# Binder changes against a FliG C-terminal domain-containing protein

The target was a FliG C-terminal domain-containing protein from Paracoccaceae.

Target sequence: MSAQDESFADGVRKAIFTFAHIHERLNPRDVPKVLREVPQNDLVTALAAALPVPDSDEGRSAEFLLANMSQRMAATLRDEVETRGKVKMKDAESAMAAVVASLRDLVDAGEISLVTDDDEE

Starting minibinder: HSLSFEEKLRFLAARIRDYYRVLRDIMKKYGPDSPQSKQAFIFIIKKAKDEYESILRKHEEARRRQ

In silico complex, binder last:
């Protein structure tokens, strides 16, 4: 694989960004910015799907988000998640996509930057 | 335990659909027979395979302890 092929492969890797990648790619200090843009129902639904599976990357991303918001907000969301109960996978997929879409909008607007292999920050 | 395994597989299936969307966009931009599209396909398939094997390996290790 040539150096140009590695550069293109890295571009593909960076373009692959899902809810599962949040805990590795989002700076903790930017979590509040993302949370302000995400509809709370979508956030609660995504968390309700992911939190029961803590050993998945989706679960790690859910705990990451909760760990990087105010304790009051986190407690509110955990209570809403408990009330929501089990979520259908189709609804979870849609909600997770909405969270990622809000995050991508902030990246496109230049308000946050995602952590990458080339990023020394 | 077995629910955790099945839920991880469902999450992986959802991730793979998103990877496929990325591949489709690349094929649209560069052409399906382009070096870029072939490279992206290989990368995405390997990524999906590695993720599946990780989930499976953890499941098989848990079964052996029973």
């Amino acid at each position: 694989m040539s150096a140009q092929d590695e550069s293109f492969a890295d571009g593909v890797r960076k373009a692959i960004f899902t809810f599962a990648h949040i805990h590795e790619r989002l700076n903790p200090r930017d979590v509040p910015k993302v949370l302000r843009e995400v509809p709370q129902n979508d956030l609660v639904t995504a968390l309700a799907a992911a939190l029961p599976v803590p050993d998945s990357d989706e679960g790690r991303s859910a705990e990451f988000l909760l760990a990087n918001m105010s304790q009051r907000m986190a407690a509110t969301l955990r209570d809403e998640v408990e009330t929501r109960g089990k979520v259908k996978m189709k609804d979870a997929e849609s909600a997770m996509a909405a969270v990622v879409a809000s995050l991508r909008d902030l990246v496109d607007a230049g308000e946050i930057s995602l952590v990458t292999d080339d990023d020394e920050e | 335990h077995s629910l955790s395994f099945e839920e991880k597989l469902r999450f992986l299936a959802a991730r793979i659909r998103d990877y496929y969307r990325v591949l489709r966009d690349i094929m649209k931009k560069y052409g399906p027979d382009s070096p870029q599209s072939k490279q992206a396909f290989i990368f995405i398939i390997k990524k999906a395979k590695d993720e599946y094997e990780s989930i499976l390996r953890k499941h098989e290790e848990a079964r052996r302890r029973q």

All structures and binding effects described here were computed rather than measured.

## K58E

K58E, in the binder's second helix, was predicted to impair binding. Neither the starting design nor this charge-reversed candidate could be placed reliably on the target, so no contact explained the result. The starting design remained the parent sequence.

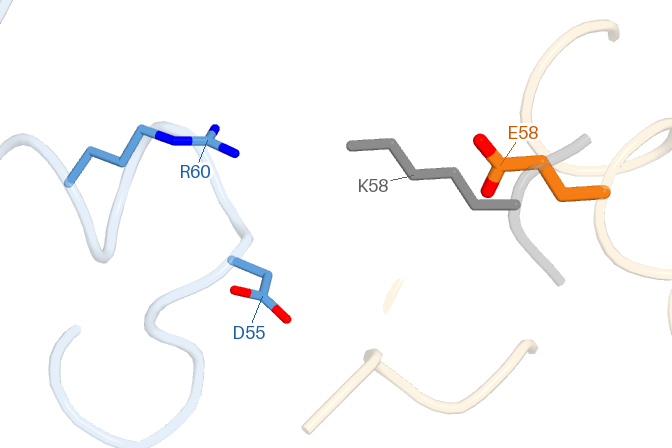
K58E near target D55 and R60, with the old side chain in gray, the new one in orange and target residues in blue. These views use one predicted model apiece and draw its polar contacts as dashes; the discussion ignores those that don't recur across predictions.

## Q39H

With Q39H, also in helix 2, the candidate was expected to be a weaker binder. Exchanging an amide for an imidazole left the binding mode unresolved, and the change was dropped.

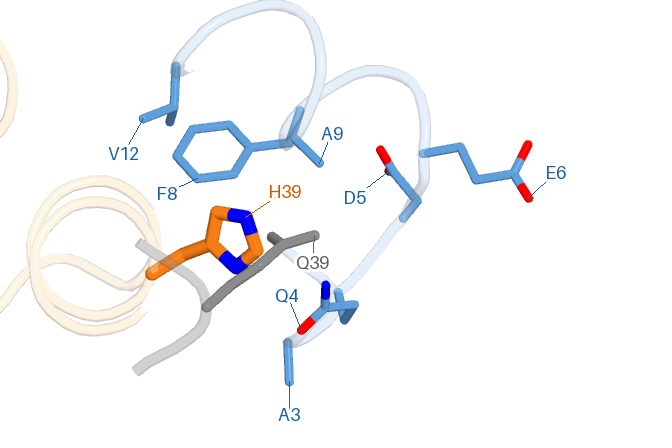
Q39H with nearby target residues, including D5, F8, A9 and V12.

## A40L and F43I

Together, A40L and F43I were predicted to impair binding. They redistributed hydrophobic bulk along helix 2, but there was still no dependable model of the complex to say why that hurt. Neither was kept.

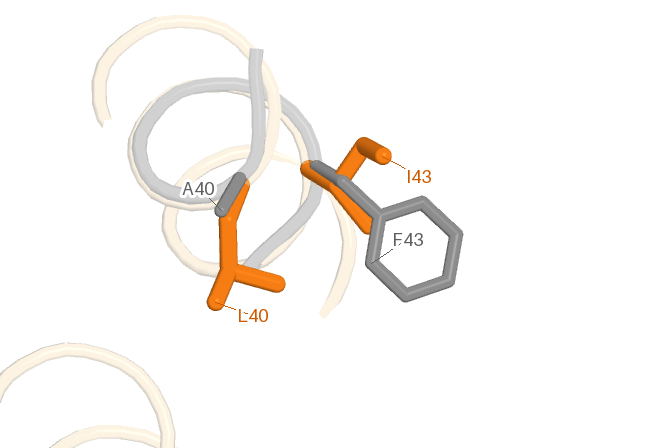
A40L and F43I, with the old binder overlaid on the new pose and no target residue near enough to draw.

## K8Q

K8Q, in helix 1, was predicted to improve binding. The binder now took up a defined position, with its Q8 against target loop residues D55 and S56. A neutral amide can suit such a polar surface, although the contacts did not explain why it outperformed lysine beside an aspartate. This candidate became the parent sequence.

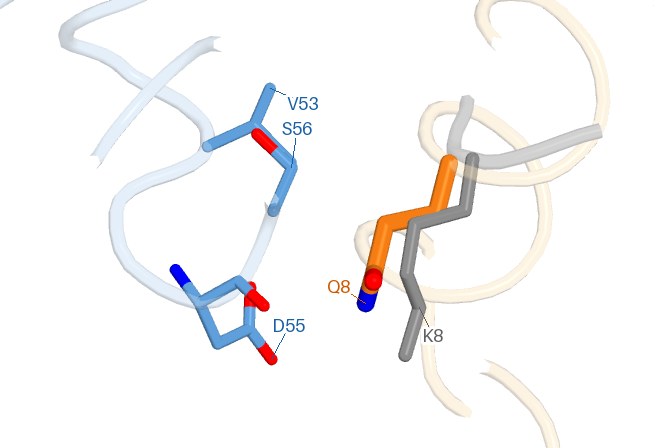
K8Q beside target V53, D55 and S56.

## Y19S

The modelled interface deteriorated sharply with Y19S in helix 1. Binder Y19 had rested against target I16 and H21 and hydrogen-bonded to the histidine; with serine, the binder's placement became uncertain. Serine retains a hydroxyl but probably lacked both the reach and the packing surface of the ring. Tyrosine stayed.

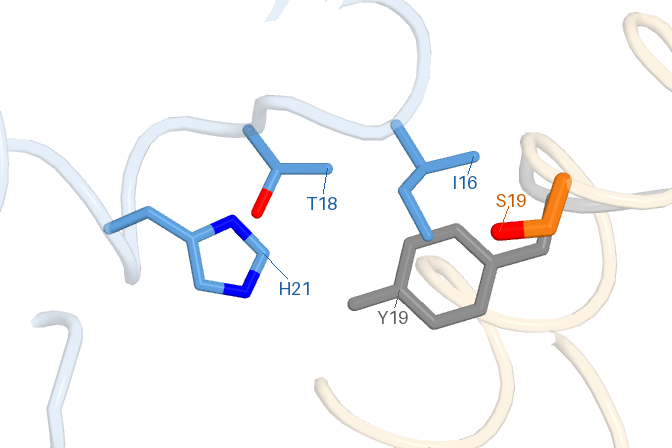
Y19S superposed on the earlier pose, with target I16, T18 and H21.

## Q8K and Y30H

Combining the reversion Q8K with Y30H in helix 1 was expected to give a weaker binder. In the parent sequence, Q8 met target D55 and S56, and Y30 lay against target F8. The candidate had no well-defined binding mode and was discarded. Restoring lysine may have been enough, given the earlier result at position 8, so the histidine's effect remained unknown.

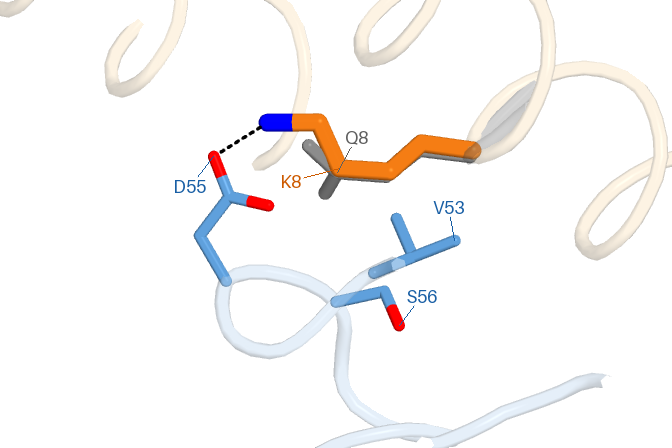
Q8K with target V53, D55 and S56.

## Q39I and F43E

Q39I and F43E, both in helix 2, were predicted to improve binding greatly. Binder Q39 had contacted target F8 and hydrogen-bonded to the backbone of D5; isoleucine gave up that bond and packed against D5, F8 and A9. Binder F43 had covered target V12, R13 and I16, whereas glutamate lay along A9, V12 and R13 and formed a salt bridge with the arginine.

Elsewhere, binder Y19 gained contact with target T18, and binder A40 with target V12. The pair plausibly matched this target helix better, offering hydrocarbon to its nonpolar face and a carboxylate to its positive charge. Neither change could be credited alone, and both entered the parent sequence.

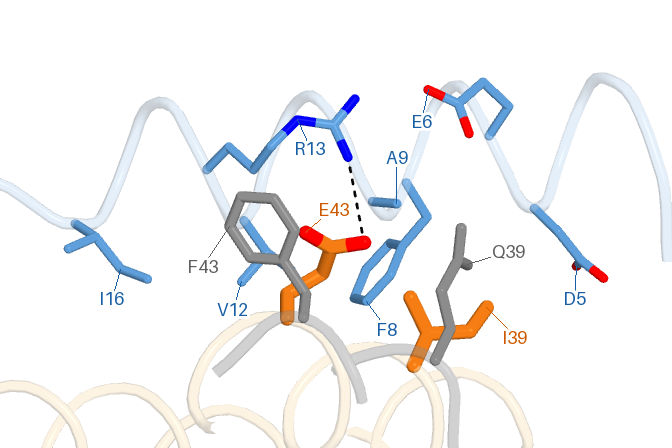
Q39I and F43E among target residues including D5, F8, A9, V12 and R13.

## E7R and D18N

Predicted binding was essentially unchanged by E7R and D18N in helix 1. Binder position 7 leaned on target V53 with either charge. Asparagine at 18 kept the contact with target T18 and removed a negative charge near target E93, while binder Y19 lost its own contact with T18. Small gains and losses may have cancelled, and the parent sequence stood.

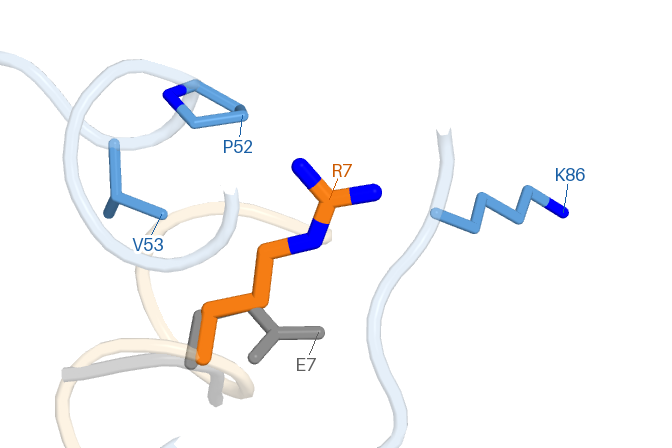
E7R near target P52, V53 and K86.

## D18A and Y20M

The modelled interface improved with D18A and Y20M in helix 1. Alanine only grazed target T18, where aspartate had packed, and removed the like charge near target E93. Binder position 20 made no consistent target contact before or after, but binder V22 and I44 both gained packing against target I16.

Charge relief may have helped, yet the D18N candidate had offered that without benefit, so a subtle resettling of the helices was also plausible. Both changes were carried forward, their contributions unseparated.

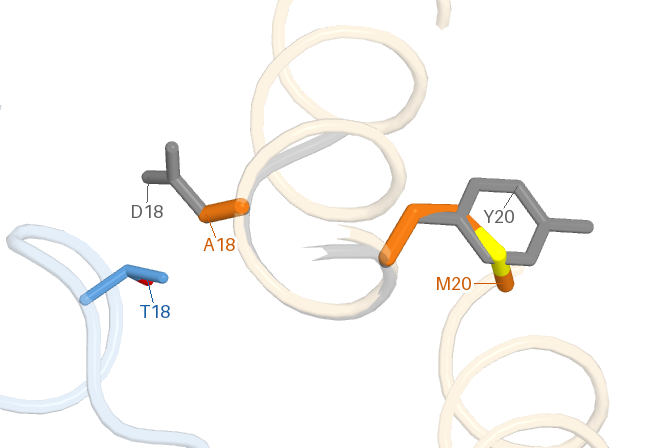
D18A and Y20M, shown with target T18.

## F11I and A40E

A candidate carrying F11I in helix 1 and A40E in helix 2 was expected to be a much weaker binder. Binder F11 had nestled among target V53, S56, E58, M89 and M96, and binder A40 had faced target V12. Now no reliable complex emerged. Isoleucine may have underfilled the aromatic ring's site, or glutamate may have forced a charge against valine. Both were rejected.

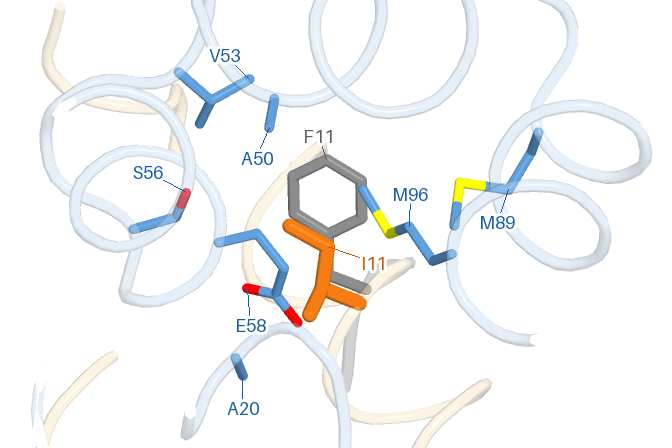
F11I overlaid on the earlier pose, with target residues including V53, S56, E58, M89 and M96.

## P32A

P32A made no appreciable difference to predicted binding. Neither residue at this position in the binder's connecting loop engaged the target persistently, which probably explained the tolerance. The parent sequence kept proline.

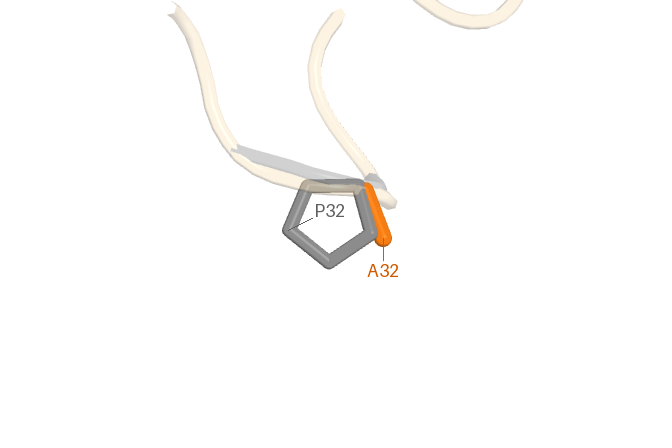
P32A, with no target residue within drawing distance.

## I39N and E43W

I39N with E43W, in helix 2, was predicted to impair binding severely. Asparagine merely brushed target F8, where isoleucine had packed against D5, F8 and A9. Tryptophan retained target V12 but lost A9 and R13, salt bridge included. Poorer packing and the missing charge pair were both likely causes, and neither change was adopted.

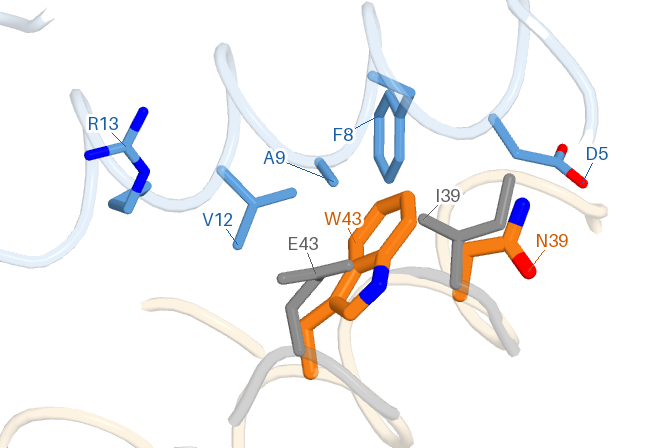
I39N and E43W with target D5, F8, A9, V12 and R13.

## S4E and K58Q

The modelled interface fared about the same with S4E in helix 1 and K58Q in helix 2. Binder S4 had only skimmed target V53 and D55. Glutamate packed against both and hydrogen-bonded to the D55 backbone, but also brought two acids together, perhaps offsetting the gain. Binder Q58 lightly touched target D55 and R60, without the positive charge lysine had held near R60. The pair was not retained.

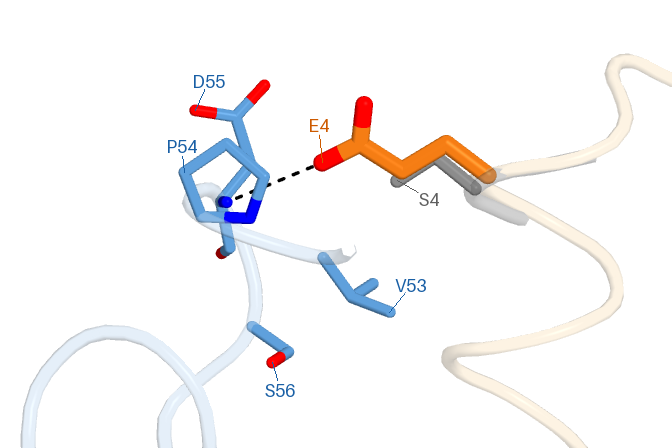
S4E alongside target V53, P54, D55 and S56.

## S4A

S4A left predicted binding about where it was. Alanine kept a glancing contact with target V53 and lost the one with D55, suggesting that the start of helix 1 contributed little. Serine remained in the parent sequence.

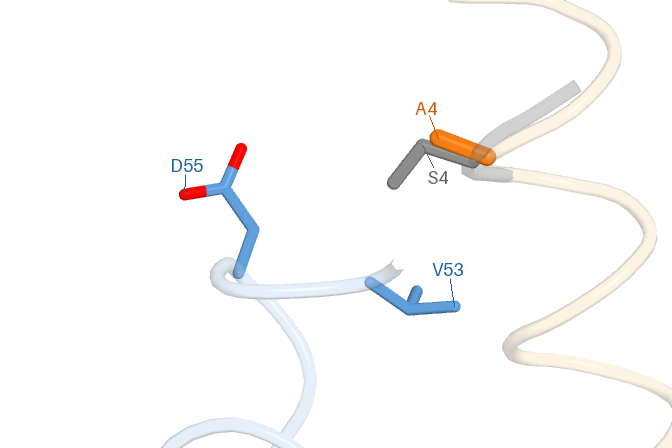
S4A next to target V53 and D55.

## Y19R and E43R

Introducing Y19R and E43R, one in each helix, was expected to produce a far weaker binder. The parent sequence had used Y19 to engage target I16, T18 and H21, and E43 to pair with target R13; this candidate could not be positioned with confidence. Losing the ring and setting arginine opposite arginine were both plausible penalties. It was set aside.

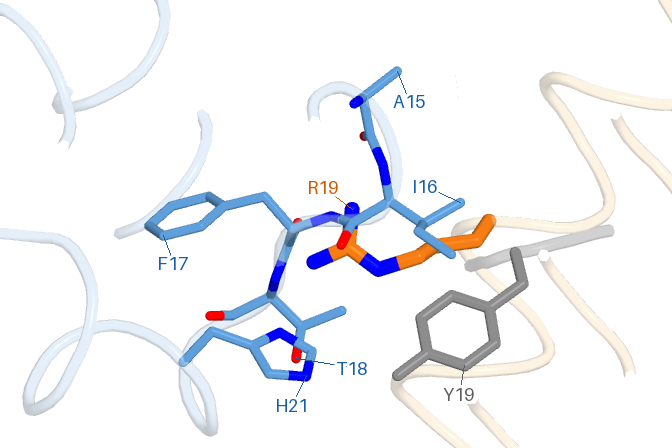
Y19R superposed on the earlier pose, with target residues including I16, T18 and H21.

## R17Q and Y30G

With R17Q and Y30G in helix 1, the modelled interface deteriorated markedly. Binder R17 had formed a salt bridge with target E93, and binder Y30 had packed against target F8; neither replacement held a lasting target contact. Binder V22 and I44 also lost target I16. Glycine may additionally have loosened the helix end, but the damage could not be apportioned. Neither change was kept.

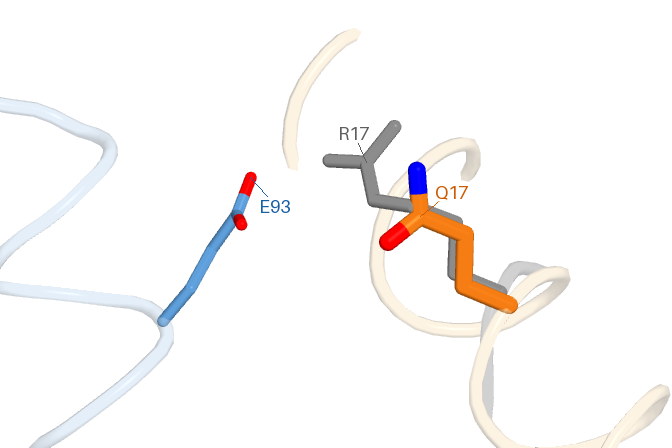
R17Q with target E93.

## Q8S and R10F

Q8S and R10F, both in helix 1, were predicted to impair binding substantially. Serine no longer reached target S56, while phenylalanine contacted target M89 as arginine had. Binder L3 replaced E7 against target V53, binder F11 lost target S56, and binder E43 lost target V12. Such scattered losses suggested that the whole binder had shifted, and the candidate was rejected.

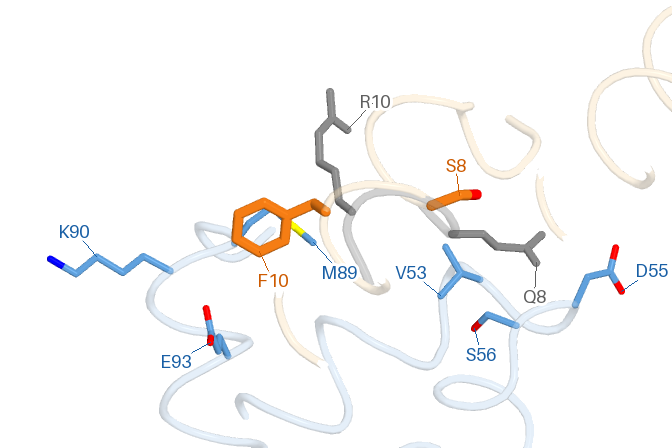
Q8S and R10F with target residues including V53, S56, M89 and E93.

## The design with K8Q, D18A, Y20M, Q39I and F43E

The best design carried these five changes. Its interface was modelled with confidence, and it was expected to be a much stronger binder than the starting design.

Final sequence: HSLSFEEQLRFLAARIRAYMRVLRDIMKKYGPDSPQSKIAFIEIIKKAKDEYESILRKHEEARRRQ

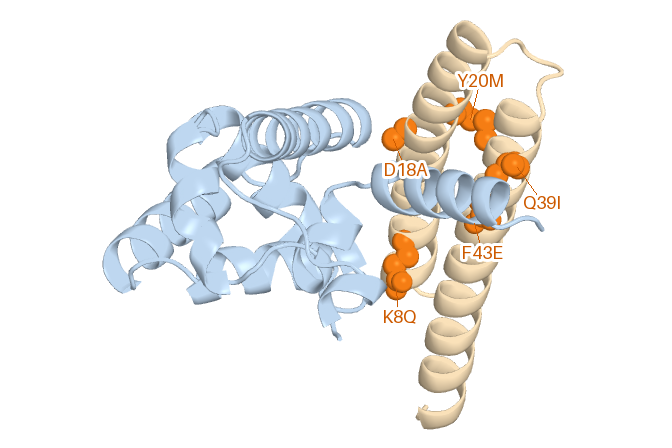
The final complex, with the target in pale blue, the binder in pale orange and side chains that differ from the start as orange spheres.

The predictions favored aromatic side chains along binder helix 1: F11 among target V53, M89 and M96, Y19 against target I16, T18 and H21, and Y30 on target F8. Of these, only Y19 was tested alone. They also favored glutamine at binder position 8, beside target S56. Aliphatic residues completed the packing, with binder I39 on target F8 and A9, a small A40 on target V12, and V22 and I44 on target I16.

The preferred charges were complementary: binder R17 opposite target E93, and binder E43 opposite target R13. Alanine at binder position 18 was favored in company with M20, while positions 4 and 32 appeared tolerant. With the caveat that most changes came in pairs, the predictions argued against removing the binder's helix 1 contact rings, putting lysine or serine at 8, making 39 polar, enlarging or charging 40, or breaking either of those salt bridges.